Engineer: The target is a Gcp-like domain-containing protein from the Parcubacteria group.

Target sequence: MYLVIDVTTENPQLILYQSKKMIATYSWSGISDLSEKLLVEIDKFLAVNKIKLADVKKFRAKTNPRFMMTSNIVKTTVSILKWANG

Starting minibinder: QKLKLLIDETEQKAEILESQDDPKEAVKEFQKADKEFKKLVDPGKAPPFDFFGPGKSATKKEIQDVVKFLKELIKFLKRIA

Co-folded model of the target and the binder:
């Protein structure tokens, strides 16, 4: 199972893939609150879809280099989730 | 054990950023602590806490945003531990 965290727009999006098939997606308006909301929204998204973090084997960040801090927060989140599950 | 180590490191990093009034000193001490953390873990496997880029330049707002994220990260890690 594969989680994509997409912050290329002002509407952050979470996308869950299984076997290359998109099985769930969720977005919210609030790129400015990303520091406070990202991990909460990830936790909610997994819970609503009845997915445990341990079941997610792959993580990807999609970022816009124009938004350096947002990009670094998402990249750090992906790295931490990979390390926690690895 | 991995999660406990990451929780402790994240708490230390948040405290470093909150204890410094000067953004430049805050980033300097943060990056120094991260360098020491990487020596304690396998360098290729340590999570990067790379928020500030190579210039060690950050605004007070950016430091506050990182602190907010680190505090949420601590809560998240404790929930999954």
């Amino acid at each position: 199972m594969y989680l994509v965290i997409d912050v290329t727009t002002e509407n952050p999006q979470l996308i869950l893939y299984q076997s290359k098939k998109m099985i769930a997606t969720y977005s919210w308006s609030g790129i400015s609150d990303l520091s406070e909301k990202l991990l909460v929204e990830i936790d909610k998204f997994l819970a609503v879809n009845k997915i445990k973090l341990a079941d997610v084997k792959k993580f990807r960040a999609k970022t816009n280099p124009r938004f350096m801090m947002t990009s670094n927060i998402v990249k750090t989140t992906v790295s931490i989730l990979k390390w926690a599950n690895g | 054990q991995k999660l406990k180590l990451l929780i402790d490191e994240t708490e230390q990093k948040a405290e470093i950023l909150e204890s410094q009034d000067d953004p430049k000193e805050a980033v300097k001490e943060f990056q120094k602590a991260d360098k020491e953390f990487k020596k304690l873990v396998d360098p290729g496997k340590a999570p990067p806490f790379d928020f500030f880029g190579p210039g060690k330049s950050a605004t007070k707002k950016e430091i506050q945003d990182v602190v907010k994220f680190l505090k949420e990260l601590i809560k998240f890690l404790k929930r999954i531990a």

Analyst: Nothing here is measured; all structures and effects on binding are computed predictions.

Engineer: Were the binder to carry K45Q, A46P, F51Y and E72L, how would it fare against the starting design?

Analyst: Likely worse. In the binder's loop, Q45 still hydrogen-bonds to target W83 and P46 meets target S79, but Y51 loses the phenylalanine's contact with target I73. On helix 3, L72 stays against target E36, while D65 loses its backbone hydrogen bond to target S35. Either loss could matter, and the starting design remains the current lead.

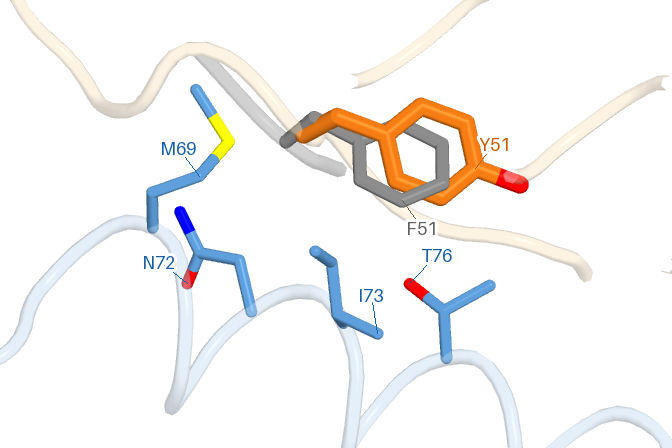
F51Y near target M69, N72, I73 and T76, with the old side chain gray, the new one orange and target residues blue. Throughout, dashed lines are the polar contacts of just the one model drawn; a bond that most other predictions lack is treated as absent in the text.

Engineer: For deciding what to keep, should G53P bind worse than the current lead?

Analyst: No, it is predicted to bind about the same, so it is not kept. Neither residue at this loop position holds a steady target contact. Hydrogen bonds elsewhere come and go, apparently without net effect.

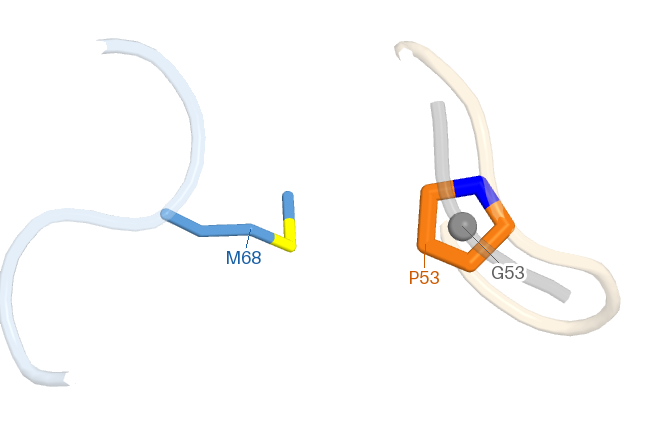
G53P with target M68.

Engineer: Is the mutant with L5Y, L6F, F51H and R79Q worth pursuing?

Analyst: No, its predicted binding is worse. On helix 1, Y5 reaches target W83 and F6 preserves the leucine's contacts. However, the more polar H51 gives up target I73 and T76, and neutral Q79 on helix 3 cannot keep the salt bridge to target D43. Both are plausible costs.

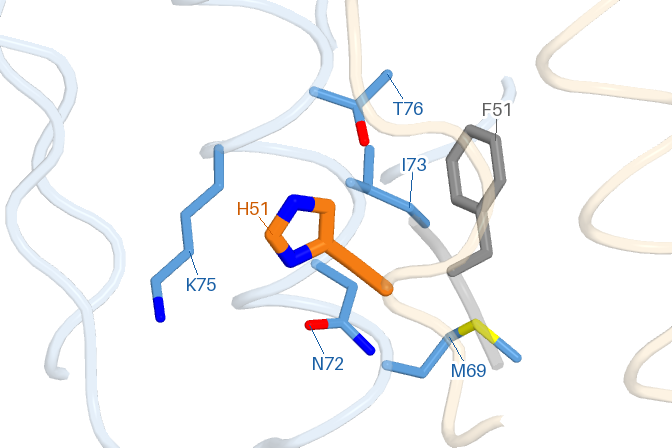
F51H near target M69, N72, I73, K75 and T76.

Engineer: What is the net effect of R79K alone?

Analyst: A predicted gain, making this mutant the current lead. Lysine retains the positive charge and the salt bridge to target D43. Binder loop residues P48 and D50 gain backbone hydrogen bonds to target T76 and N72, though the contacts don't show why lysine would bring that about.

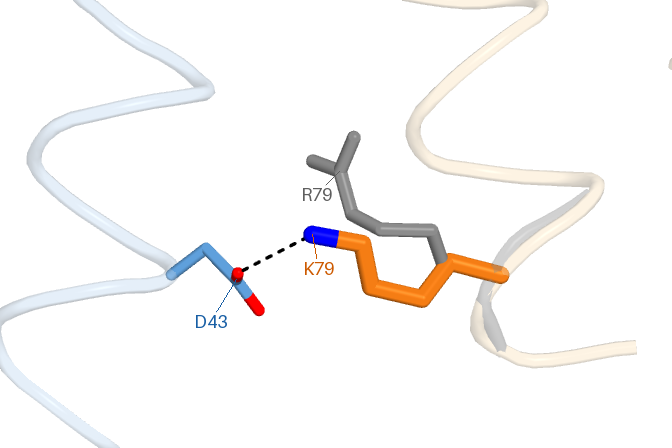
R79K beside target D43.

Engineer: Any binding benefit from L6E, D50I, E72D and F76L?

Analyst: None; the set is a large predicted liability. E6 puts a charge against target I80 and W83, a nonpolar surface that probably suits leucine better. On helix 3, the smaller L76 no longer reaches target L81, and D72 shifts from target E36 to L39. I50 moves its backbone bond from target N72 to T76, while neighbouring F51 loses target I73.

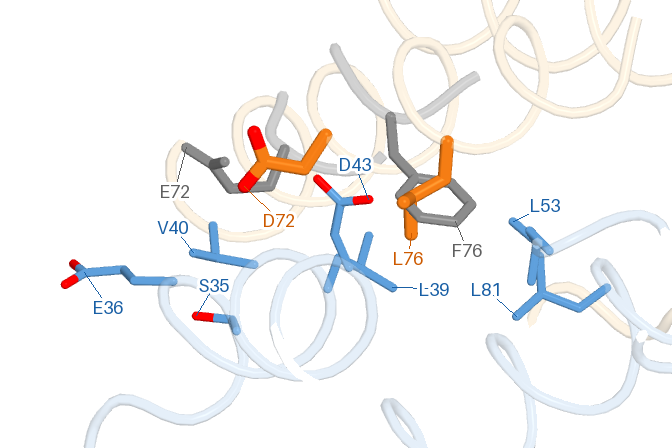
F76L and E72D near target E36, L39, D43, L53 and L81.

Engineer: Should I expect P43G, P48G, F69Y and I80Q to boost binding?

Analyst: Yes, a large boost is likely, and this becomes the current lead. On helix 3, Y69 keeps the ring's contacts with target S35, L39 and I73 and adds a hydrogen bond to target T77. Q80 rests against target L53, which isoleucine only grazed. G43, like the proline, has no steady contact, and G48 largely lets go of target T76 and S79. Binder L5 and D42 now engage target W83, perhaps helped by a more flexible loop. No one mutation can take the credit.

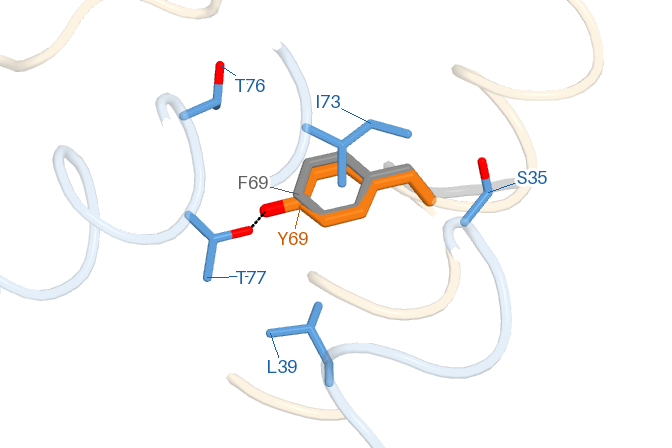
F69Y among target S35, L39, I73, T76 and T77.

Engineer: How would a mutant with K2R, F51G, D65N and Y69R compare with the current lead?

Analyst: Likely far worse. R69 hydrogen-bonds to target S35 but abandons L39, I73 and T77, while G51 has no side chain to cover target I73 and T76. Removing these rings probably strips much of the nonpolar contact. N65 also loses target S35, and R2 on helix 1 loses target A84 and G86.

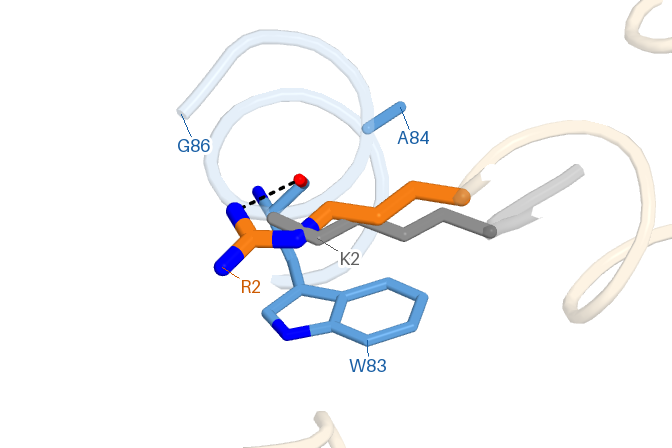
K2R near target W83, A84 and G86.

Engineer: Should D50G bind worse?

Analyst: No, the prediction is about the same, and the current lead stays. The loop aspartate only brushes target N72 and T76, so its side chain seems dispensable. Glycine adds a backbone hydrogen bond to target T76 without evident benefit.

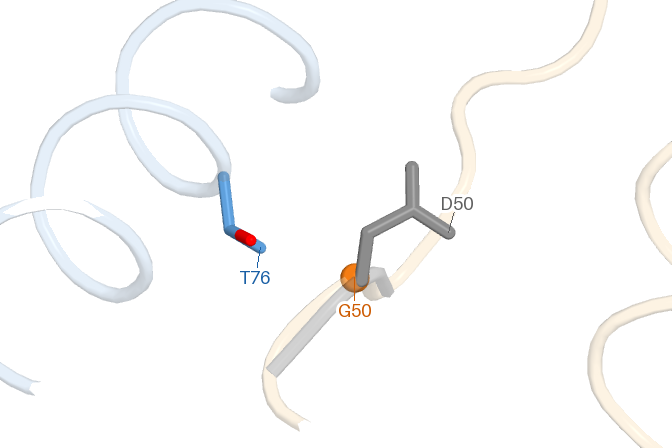
D50G beside target T76.

Engineer: Is K2E worth pursuing for binding?

Analyst: No, it is predicted to bind far worse. The lysine hydrogen-bonds to the backbone of target W83 and G86 and lies against W83 and A84. Glutamate retains only the nonbonded contact with W83, and binder L5 and D42 lose that tryptophan too. The backbone oxygens at the end of the target chain plausibly welcome a positive donor and repel an acid.

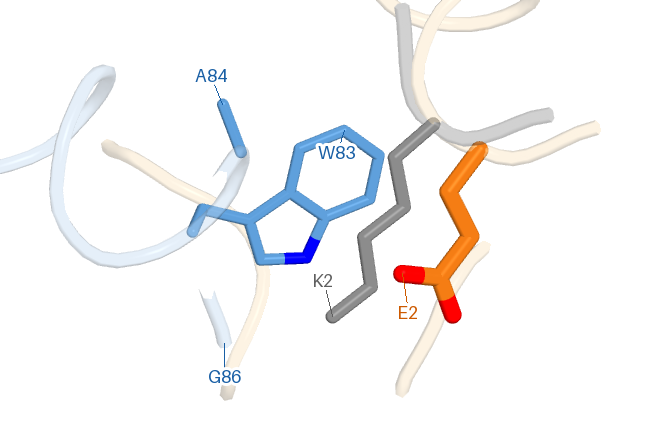
K2E near target W83, A84 and G86.

Engineer: What is the net effect of D42Q?

Analyst: A predicted loss. This loop aspartate lies against target W83 and hydrogen-bonds to it, whereas glutamine makes no steady contact. Binder A46 also slips off W83. A short acceptor may fit here better than a longer side chain.

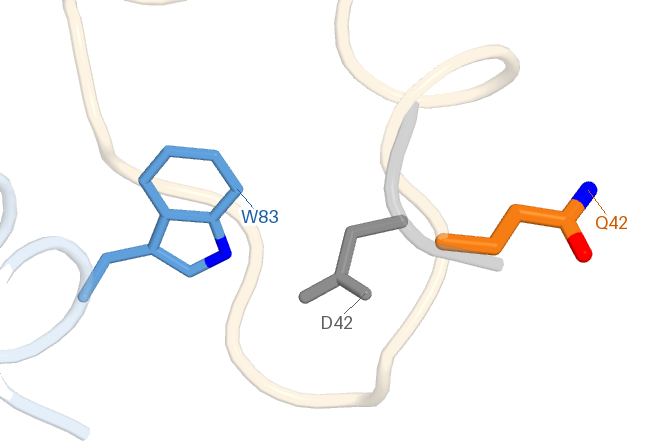
D42Q beside target W83.

Engineer: Any benefit from A46L, L73M, F76L and Q80E?

Analyst: None; binding is predicted to fall sharply. L46 still touches target W83, and M73 extends from target L39 to I80. But L76 loses target I42, and E80 places a charge against nonpolar target L53. The smaller residue at 76 and that charge are both suspects, though neither is isolated.

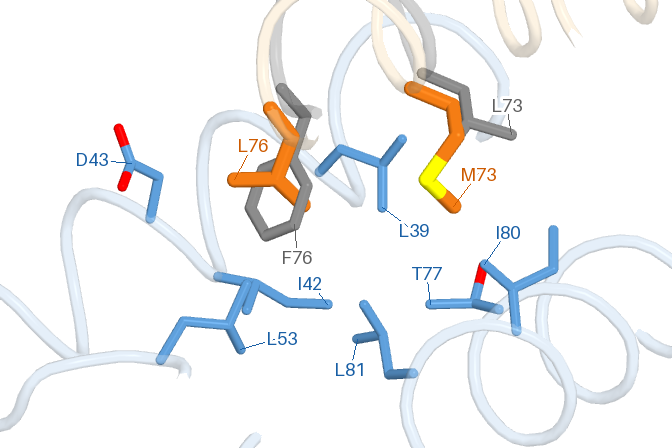
F76L and L73M near target L39, I42, D43, L53 and I80.

Engineer: Should I expect a boost from A46P, G48P, Q64E and K79R?

Analyst: No, expect a steep decline. P48 restores contact with target T76 and S79, but P46 leaves target W83, and binder D42 loses its hydrogen bond there. Prolines may stiffen the loop in a less suitable shape. R79 keeps the salt bridge to target D43 without lysine's additional close contact. Position 64 makes no steady contact either way.

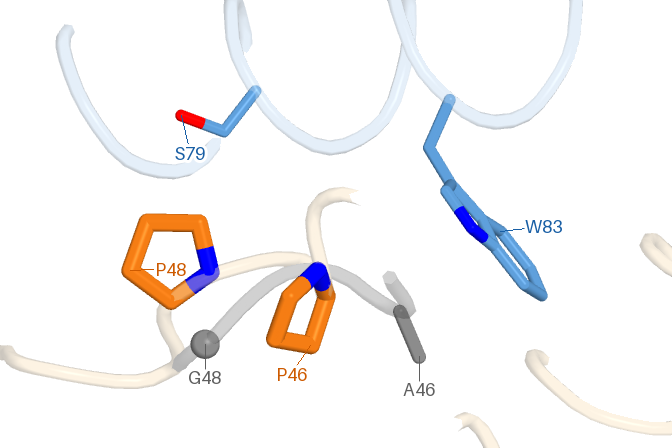
G48P and A46P near target S79 and W83.

Engineer: Were the binder to carry V41Q, how would it fare?

Analyst: Likely worse than the current lead. This loop valine sits against target W83, while glutamine hardly reaches it. Binder F37 picks up contact with the tryptophan, apparently without compensating. A compact nonpolar side chain seems to suit the indole ring better.

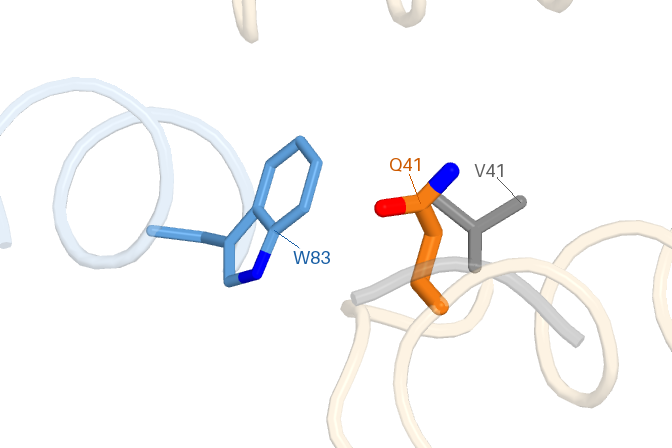
V41Q beside target W83.

Engineer: Should the mutant with K2A, D42E, D65S and F76I bind worse?

Analyst: Yes, far worse in the prediction. A2 cannot make lysine's hydrogen bonds to target W83 and G86. E42 loses W83 despite keeping the charge, which suggests that length matters there. I76 touches only target D43, giving up L39, I42 and L53. S65 preserves the backbone bond to target S35.

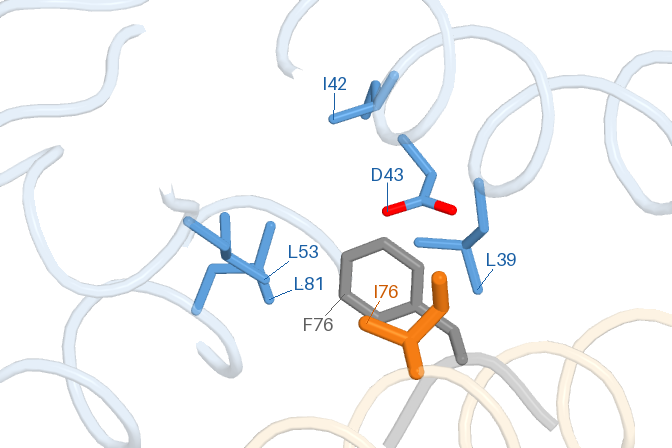
F76I near target L39, I42, D43, L53 and L81.

Engineer: Is the combination of L6Y, P47Y, G48H and F49M worth pursuing?

Analyst: No, it is expected to bind far worse. Y6 and M49 both lose target I80, and binder K2 loses its hydrogen bonds to target W83 and G86. Y47 keeps proline's partners, target S79, I80 and W83, while H48 stays as peripheral as glycine. The added bulk may disturb the fit around target I80.

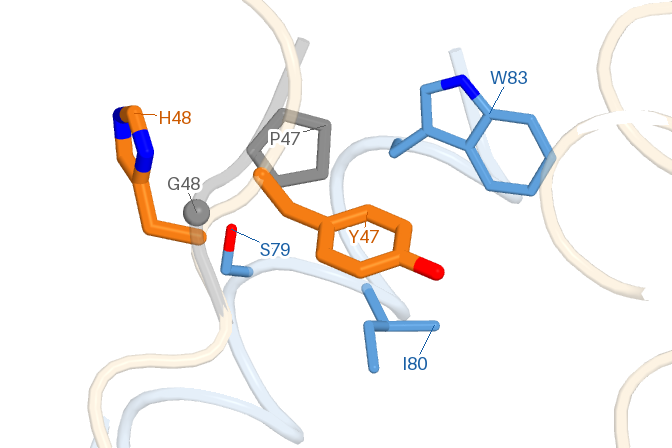
P47Y and G48H near target S79, I80 and W83.

Engineer: What is the net effect of Q12Y, A46E, K79R and Q80I?

Analyst: A large predicted loss. Position 12 on helix 1 stays off the target, and I80 meets target L53 as glutamine does. E46 only skims target W83, where alanine sits close, and R79 retains just the salt bridge to target D43. Binder L5 and L6 lose target W83 and I80, respectively, so a loosened hold on that patch may contribute.

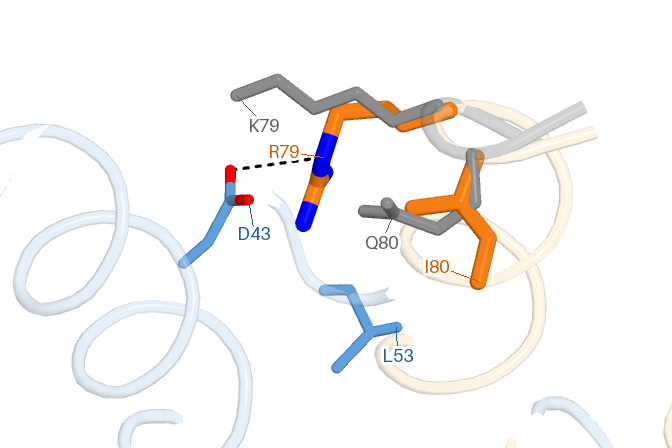
K79R and Q80I near target D43 and L53.

Engineer: Any benefit from Q20I, A46E, Y69F and K79R?

Analyst: None; the model makes it a large liability. F69 keeps the ring contacts but lacks the hydroxyl that bonds to target T77. E46 again drifts from target W83, as does binder D42, and R79 again holds only the salt bridge. Loop position 20 has no steady contact before or after. The hydroxyl may matter, but its effect is not separated from the others.

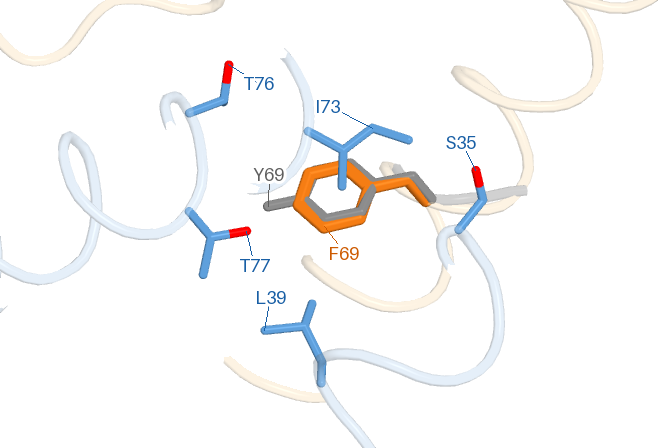
Y69F among target S35, L39, I73, T76 and T77.

Engineer: Which design comes out best overall?

Analyst: The one carrying R79K together with P43G, P48G, F69Y and I80Q. It is predicted to bind far better than the starting design, with a confidently modelled interface.

Final sequence: QKLKLLIDETEQKAEILESQDDPKEAVKEFQKADKEFKKLVDGGKAPGFDFFGPGKSATKKEIQDVVKYLKELIKFLKKQA

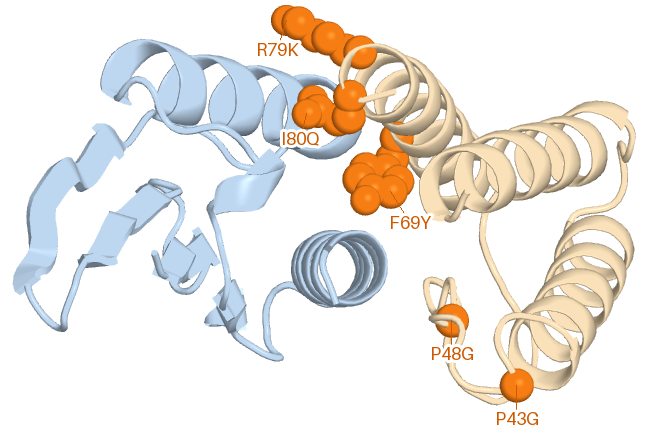
The final complex, with the target pale blue, the binder pale orange and side chains that differ from the start as orange spheres.

Engineer: What does this target want from a binder?

Analyst: The predictions favor enclosing target W83 and I80 with helix 1 and the loop. Single mutations support a positive hydrogen-bond donor at binder position 2, a compact nonpolar residue at 41 and a short aspartate at 42. Binder L5, L6, A46, P47 and F49 complete that patch.

On helix 3, they favor lysine over arginine at 79, opposite target D43. Evidence from combined mutations also points to tyrosine at 69, reaching target L39, I73 and T77, and phenylalanine at 76, covering target L39, I42 and L53. In the loop, it points to phenylalanine at 51, over target I73 and T76.

They argue against an acid at binder position 2, longer polar residues at 41 or 42 and, less directly, shrinking those aromatic rings or placing charges against the nonpolar patches. Loop positions 50 and 53 tolerate the changes tried but offer no predicted gain.